The target is small ribosomal subunit protein uS19 from Methanobrevibacter smithii.

Target sequence: MARKIFKYKGYTLEELQDMSLEEVMELFPARQRRSLKRGFLPRQQIVLDKMRKLNKEGSKDGRPVVIRTHCRDMIVLPEMVGTTFGIYNGQNFVEVTIEPEMIGCYFGEFAPTRQKVQHGDPGMGATRSSMFVPLK

Starting nanobody, numbered sequentially along the chain: QVQLQESGGGLVQAGGSLRLSCAASGYDLAAYYMAWYRQAPGKEREFVAAIPNQYYSNYADSVKGRFTISRDNAKNTVYLQMNSLKPEDTAVYYCAAYVPIDGYFRDYWGQGTQVTVSS

Predicted structure:
Amino acid sequence: MARKIFKYKGYTLEELQDMSLEEVMELFPARQRRSLKRGFLPRQQIVLDKMRKLNKEGSKDGRPVVIRTHCRDMIVLPEMVGTTFGIYNGQNFVEVTIEPEMIGCYFGEFAPTRQKVQHGDPGMGATRSSMFVPLK
Amino acid sequence: QVQLQESGGGLVQAGGSLRLSCAASGYDLAAYYMAWYRQAPGKEREFVAAIPNQYYSNYADSVKGRFTISRDNAKNTVYLQMNSLKPEDTAVYYCAAYVPIDGYFRDYWGQGTQVTVSS
């Protein structure tokens, strides 16, 4: 049965989205809270500003836009739920649409730096331990 | 599975108003990107309005100032208030939800509701 209502430490997503950043960060693990209290780096702030601008302006076709970023240390905020980011993994931008369960996590957790083949992306012939197939 | 049900369409005179509803079932969509689209006969489906989350809304230029998208999270329902309707607004109106599932983007669509604006 699909879960119908998301909660984070007793709060609904709507309640989290109504909180200030200062209120939300008190709910996060100590590492994330300490990082947020130091403030965003300029490159992180650019990501946040772009998201806010695009949510206000929208796109011409009405679809969610992809916001590309290298900021793997960005922390997922409640405001970001439903936004699609392209998170750099060292080679490609991995498209990730933020779900409520991701709040408080780091962006990098969703774009592993070790290359893994997704179902819709056929694995390239990277070194395989055994491809010893005799010719006919 | 997410199911979307539109209602509130009908026949209205130019200058009139209608309020469309989109009720979601099977999943809580209150936090997800919701949108309205429309398709007139012989034309491609076009964007009307979006509500990315509870703080933002955006509109196609052709409806800005006349249409308002809103949401009622308690009822798991998105609305499109359409004022100052014109014959050009005649179309089948579709509700859409863009739901992230396992890192992939899935879009869900309702069946549509007919809006007819007579001159």

No experiment stands behind the structures or binding outcomes described here; all are computed predictions.

## Design 1

Does Tyr27→Gln + Tyr55→Ser + Tyr56→Leu outperform the starting nanobody, our first baseline? No, predicted binding is far worse.

In the binder's CDR2 loop, Tyr55 hydrogen-bonds to the backbone of target Gln17, while Tyr56 lies against target Asn55 and Lys56 and hydrogen-bonds to Glu79. Binder Tyr27 only grazes the target. The variant has no reliable pose, perhaps because the smaller CDR2 side chains cannot span those contacts. The baseline stays.

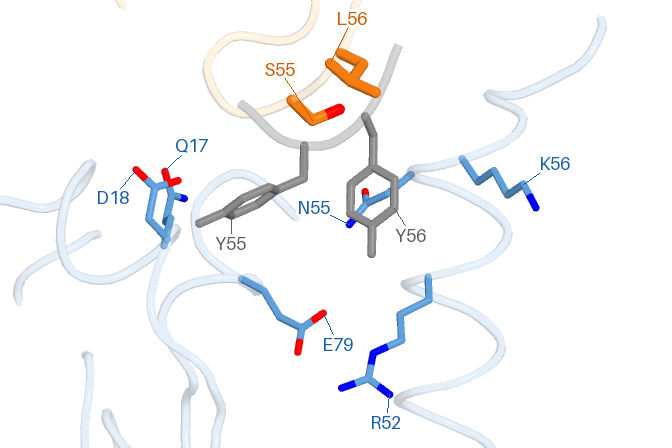
Tyr56→Leu and Tyr55→Ser, with old side chains gray, new ones orange, and target residues including Gln17, Lys56 and Glu79 blue. The close-ups each come from a single predicted structure, whose polar contacts are dashed; a bond that most other predictions lack is treated as absent in the text.

## Design 2

Does Tyr32→Ile + Tyr33→Arg + Tyr55→Phe leave the target bound more firmly? No, about as firmly in the prediction, so the baseline stands.

Binder Arg33 preserves the tyrosine's hydrogen bond to the target's Gly62 backbone and its contact with Pro64. Phe55, lacking a hydroxyl, loses the bond to target Gln17 but rests against Gln17 and Glu79. Ile32 gives up only a marginal contact.

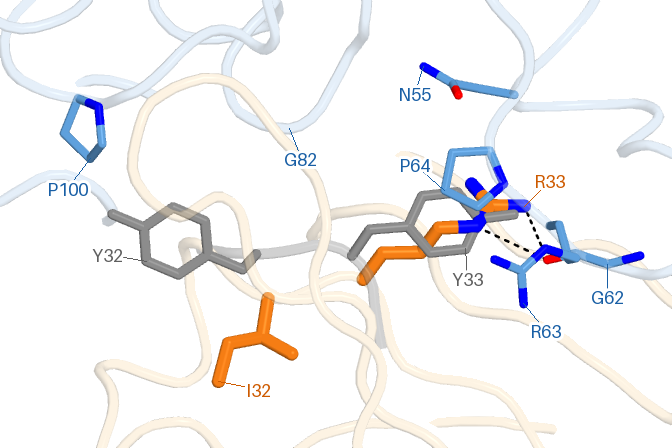
Tyr33→Arg and Tyr32→Ile, with target Gly62, Pro64 and Pro100.

## Design 3

Is Tyr33→Leu + Tyr55→Asn + Pro100→His harmful or helpful to the complex? Helpful: predicted binding improves, and this becomes the baseline.

In CDR3, His100 keeps proline's contact with target Thr97 and also reaches Glu95 on the same strand. Binder Asn55 retains the bond to the target's Gln17 backbone, whereas Leu33 loses the one to Gly62. Elsewhere, binder Ala31 and Tyr32 gain hydrogen bonds to target Gly82 and Glu99, respectively. The gains may outweigh the losses, but no single change can be credited.

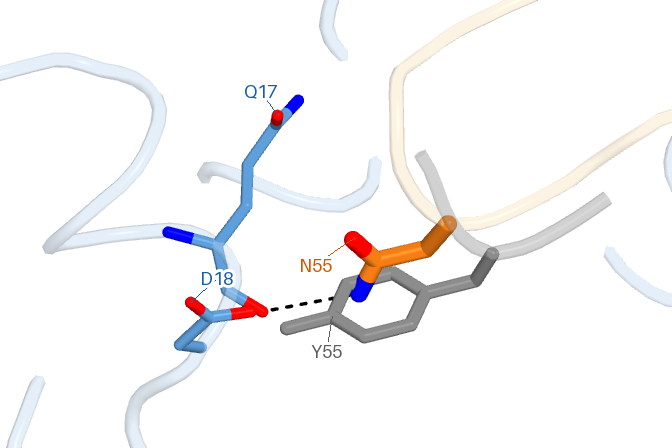
Tyr55→Asn, with target Gln17 and Asp18.

## Design 4

Does Asn55→Leu + His100→Ala + Phe105→Leu improve the fit at the interface? No, computed binding is about the same, and the baseline is kept.

Binder Leu55 trades the hydrogen bond to target Gln17 for contact with Glu79. Ala100 touches target Thr97 and Glu99 but loses Glu95, and Leu105 keeps Pro64 but loses Thr84. As the pose shifts, binder Tyr27 gains a bond to target Arg3 while Ala31 loses its own to Gly82, so the exchanges may cancel.

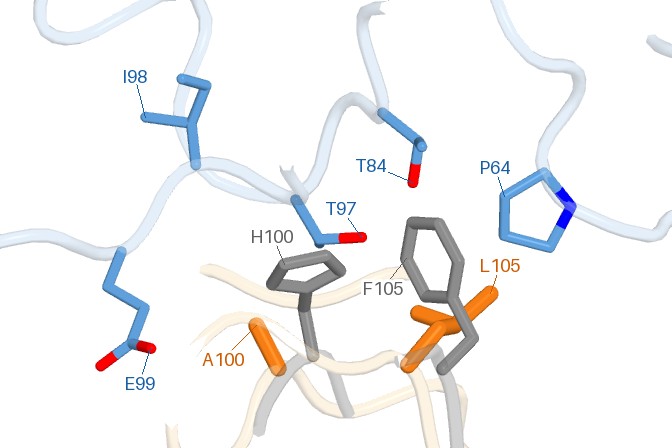
His100→Ala and Phe105→Leu, with target Pro64, Thr84 and Thr97 and the old binder overlaid on the new pose.

## Design 5

Does Ala31→Leu + Asn58→Asp + Tyr98→Thr make a better, worse or equivalent binder? A far worse one by prediction, so it is set aside.

In the baseline, binder Asn58 bonds to the backbone of target Asn55 and sits against Glu57, where an aspartate could be repelled. Binder Tyr98 covers target Arg63 and Pro64 with a ring that threonine lacks, and Ala31 fits against target Pro100. Without a dependable new pose, any of the three changes could be responsible.

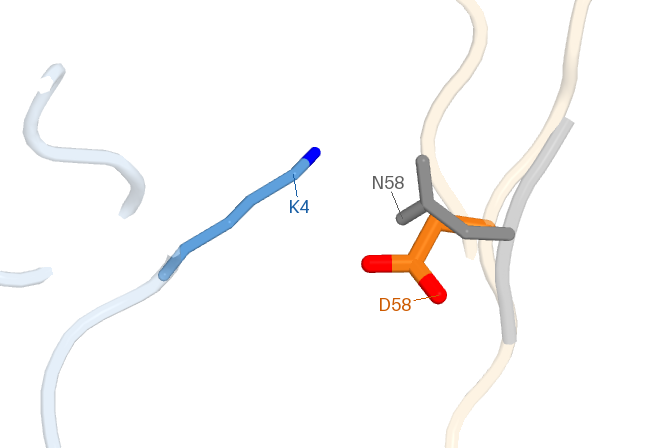
Asn58→Asp, with target Lys4 and the old binder overlaid on the new pose.

## Design 6

What is the effect of Phe105→Tyr? It is neutral: predicted binding is essentially unaltered, and the baseline remains.

Binder Tyr105 still lies against target Pro64 and adds a hydrogen bond to its backbone, but loses contact with Thr84. Binder Asn55 also loses its bond to target Gln17. An added hydrogen bond need not bring a net gain.

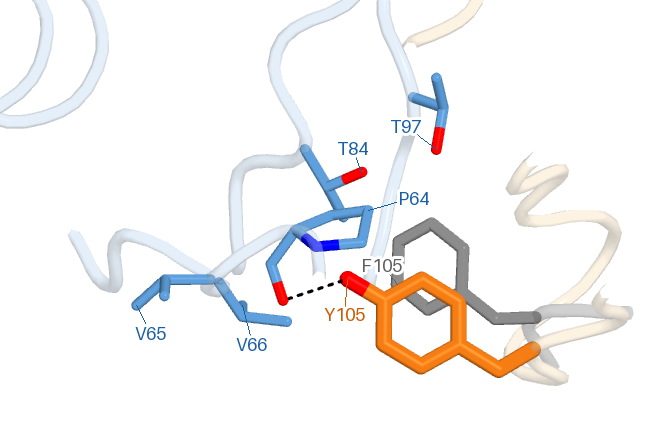
Phe105→Tyr, with target Pro64, Val66 and Thr84.

## Design 7

Does Asn53→Tyr + Tyr98→Arg + Phe105→Asn outperform the baseline? No, it is predicted to bind far worse and is dropped.

Binder Tyr98 and Phe105 both rest on target Pro64, and both rings give way to polar side chains. Arg98 could also bring positive charge near target Arg63, while Tyr53 adds bulk where asparagine only skims the surface. These reasons are tentative, since the variant cannot be placed reliably.

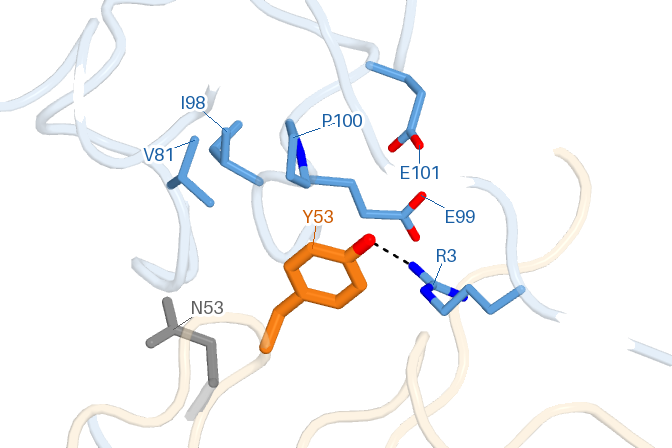
Asn53→Tyr, with target Val81, Glu99 and Pro100 and the old binder overlaid on the new pose.

## Design 8

Is the target held more firmly after Gly26→Leu + Asn58→Arg + Asp107→Gln? No, far less firmly in the prediction, so the baseline holds.

Binder Asp107 forms a salt bridge with target Arg63, which neutral glutamine cannot reproduce. Arginine may be too long to copy the bond from binder Asn58 to the target's Asn55 backbone. Gly26 has little contact to lose. No trustworthy pose emerges to separate these effects.

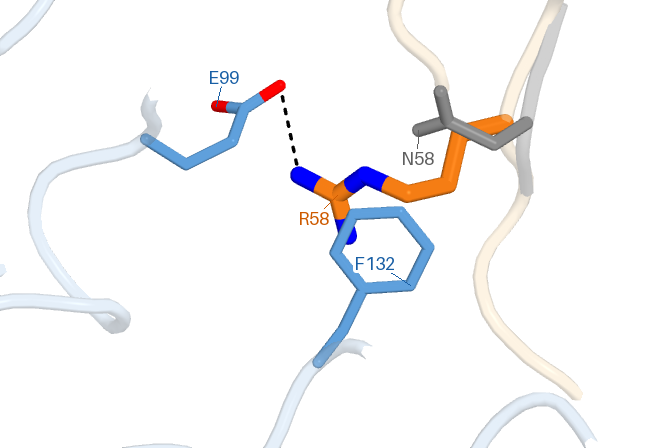
Asn58→Arg, with target Glu99 and Phe132 and the old binder overlaid on the new pose.

## Design 9

Does Gln54→Arg + His100→Ala + Phe105→Leu harm or help the complex? It helps predicted binding, and all three changes enter the baseline.

Binder Arg54 replaces glutamine's hydrogen bonds to target Glu14 and Asp18 with a salt bridge to Asp18. Ala100 and Leu105 make the contacts seen in design 4, and the shifted pose pairs the backbones of binder Gly103 and target Thr97. Since design 4 shares those two changes without gaining, Arg54 may contribute on this acidic helix, although the designs also differ at position 55.

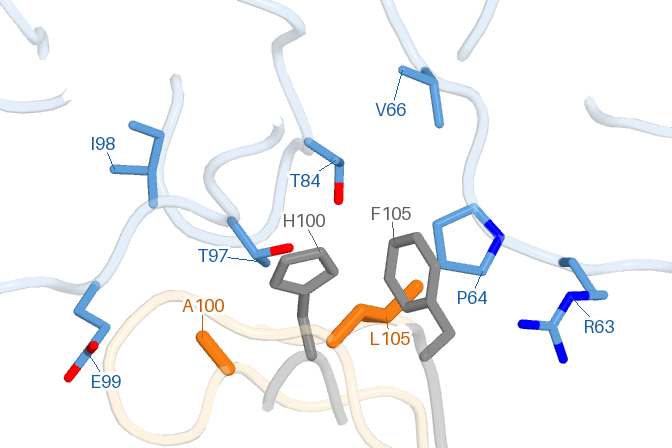
Phe105→Leu and His100→Ala, with target Pro64, Thr97 and Glu99.

## Design 10

Does Leu29→Phe + Ala30→Ser + Tyr32→Leu improve complementarity? No, modelled binding hardly moves, and the baseline stays.

These CDR1 positions touch little. Phe29 finds no steady partner, Ser30 brushes target Val81 and Pro100, and Leu32 loses tyrosine's contact with Gly82. In the shifted pose, binder Tyr27 bonds to target Glu99, but binder Asp28 approaches that same negative charge, possibly offsetting the benefit.

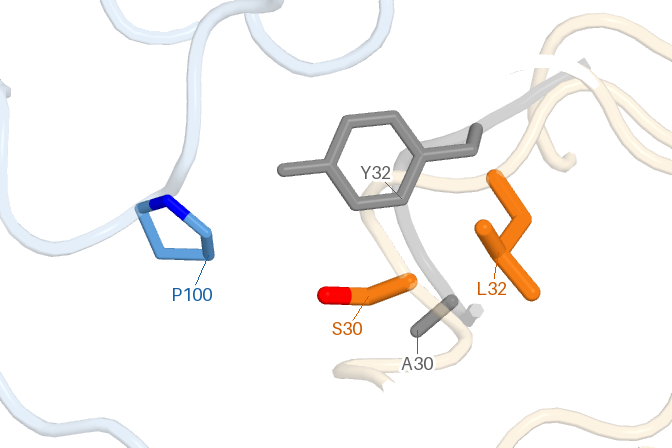
Tyr32→Leu and Ala30→Ser, with target Pro100 and the old binder overlaid on the new pose.

## Design 11

Is Asp28→Asn + Leu33→Tyr + Asn55→Leu better, worse or equivalent? It is a better binder by prediction and becomes the baseline.

Binder Tyr33 reaches beyond leucine's contact with target Pro64 to touch Arg63 and hydrogen-bond to the Gly62 backbone. Leu55 settles against target Gln17 and Glu79, replacing an asparagine with no steady contact in the previous baseline. Asn28 removes a negative charge but has no lasting partner. The pose shifts too, so fuller packing is a plausible explanation rather than an isolated cause.

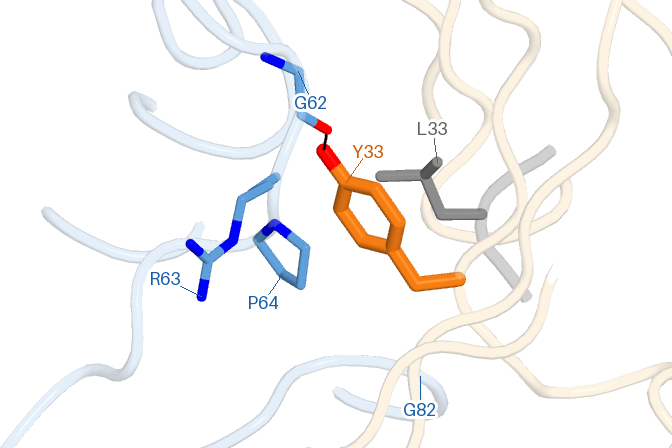
Leu33→Tyr, with target Gly62, Arg63 and Pro64.

## Design 12

How does Tyr32→Leu alone affect binding? Favorably: predicted binding improves, and the change is carried forward.

Neither side chain touches the target steadily. Binder Tyr27 gains a hydrogen bond to target Glu99 while Tyr33 loses its bond to Gly62, so the contacts do not clearly explain the gain. Design 10 includes the same change without improving, which suggests that the surrounding residues matter.

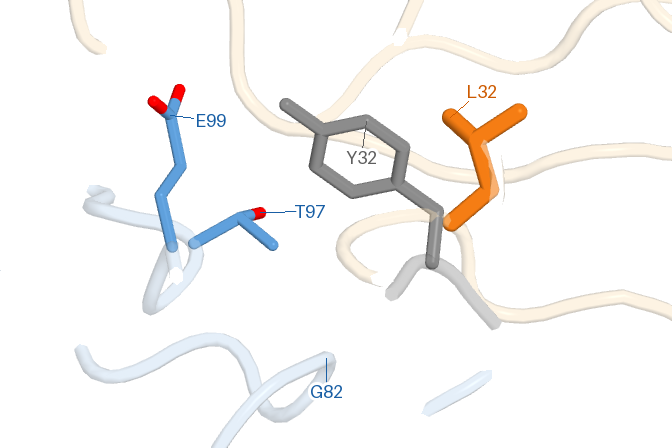
Tyr32→Leu, with target Gly82, Thr97 and Glu99.

## Design 13

Does Arg54→Ile outperform the baseline? No, predicted performance is on par, and arginine stays.

Binder Ile54 still lies against target Glu14 and Gln17 but loses the Asp18 salt bridge and the bond to the Glu14 backbone. Binder Asn73 picks up a hydrogen bond to Glu14. The salt bridge thus appears dispensable, perhaps because packing along the helix is preserved.

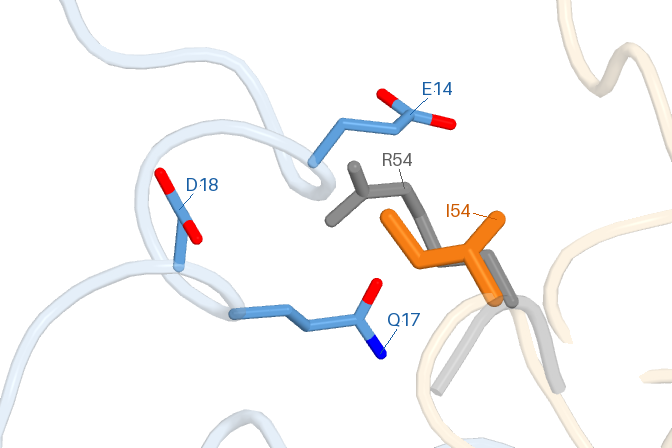
Arg54→Ile, with target Glu14, Gln17 and Asp18.

## Design 14

Does Arg54→Lys + Tyr98→Trp + Tyr104→Arg tighten the hold on the target? No, the computed hold is about as firm, so the baseline is retained.

Binder Lys54 keeps the salt bridge to target Asp18, and Trp98 covers target Arg63 and Pro64 as tyrosine does. Position 104 only grazes target Glu95 with either side chain. Conserving both the charge and the aromatic surface probably explains the tolerance.

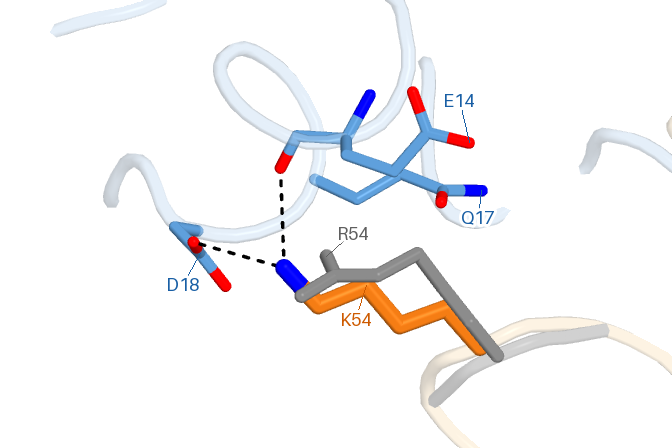
Arg54→Lys, with target Glu14, Gln17 and Asp18.

## Design 15

Is Tyr27→Arg harmful or helpful? Neither: it is predicted to be roughly neutral and is not adopted.

Binder Arg27 turns the hydrogen bond with target Glu99 into a salt bridge, while binder Tyr56 loses its bond to target Glu79. That loss, or the cost of drawing charged groups out of water, may absorb any benefit.

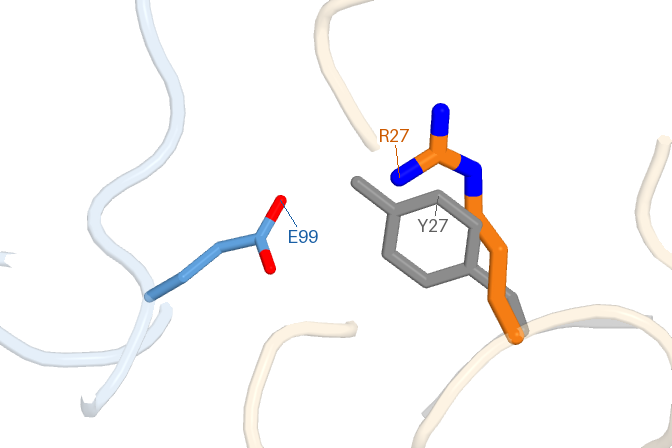
Tyr27→Arg, with target Glu99.

## What the predictions favor

Design 12 is the best overall, with predicted binding far better than that of the starting nanobody. It carries Asp28→Asn + Tyr32→Leu + Gln54→Arg + Tyr55→Leu + Pro100→Ala + Phe105→Leu.

Its sequence: QVQLQESGGGLVQAGGSLRLSCAASGYNLAALYMAWYRQAPGKEREFVAAIPNRLYSNYADSVKGRFTISRDNAKNTVYLQMNSLKPEDTAVYYCAAYVAIDGYLRDYWGQGTQVTVSS

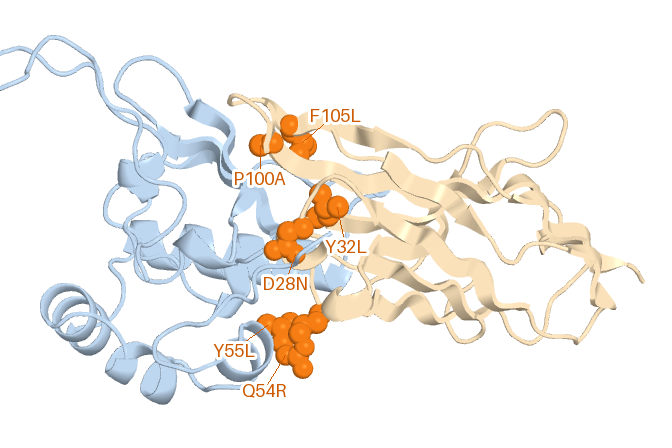
The whole final complex, with the target pale blue, the binder pale orange, and side chains that differ from the start as orange spheres.

Around the target loop from Asp61 to Pro64, the predictions favor a largely aromatic binder surface: Tyr33, framework Tyr37 and Phe47, Tyr98 and Leu105. Tryptophan is tolerated at 98, and phenylalanine or tyrosine also serves at 105. Beside this surface, the binder's small Ala100 and Gly103 use their backbones to hydrogen-bond to the target strand at Thr97 and Glu95.

Against the target's helices, the favored CDR2 keeps Tyr56 and Asn58, with Leu55 resting on target Gln17 and Glu79. Binder position 54 accepts either a positive side chain that pairs with target Asp18 or an isoleucine that packs nearby. In CDR1, leucine is preferred to tyrosine at 32 in this setting, for unclear reasons.

The predictions give little reward for simply adding a salt bridge or hydrogen bond. They argue against shrinking binder positions 55 and 56 together, putting a charge at 58, or removing the ring at 98, although each warning comes from designs with several changes at once.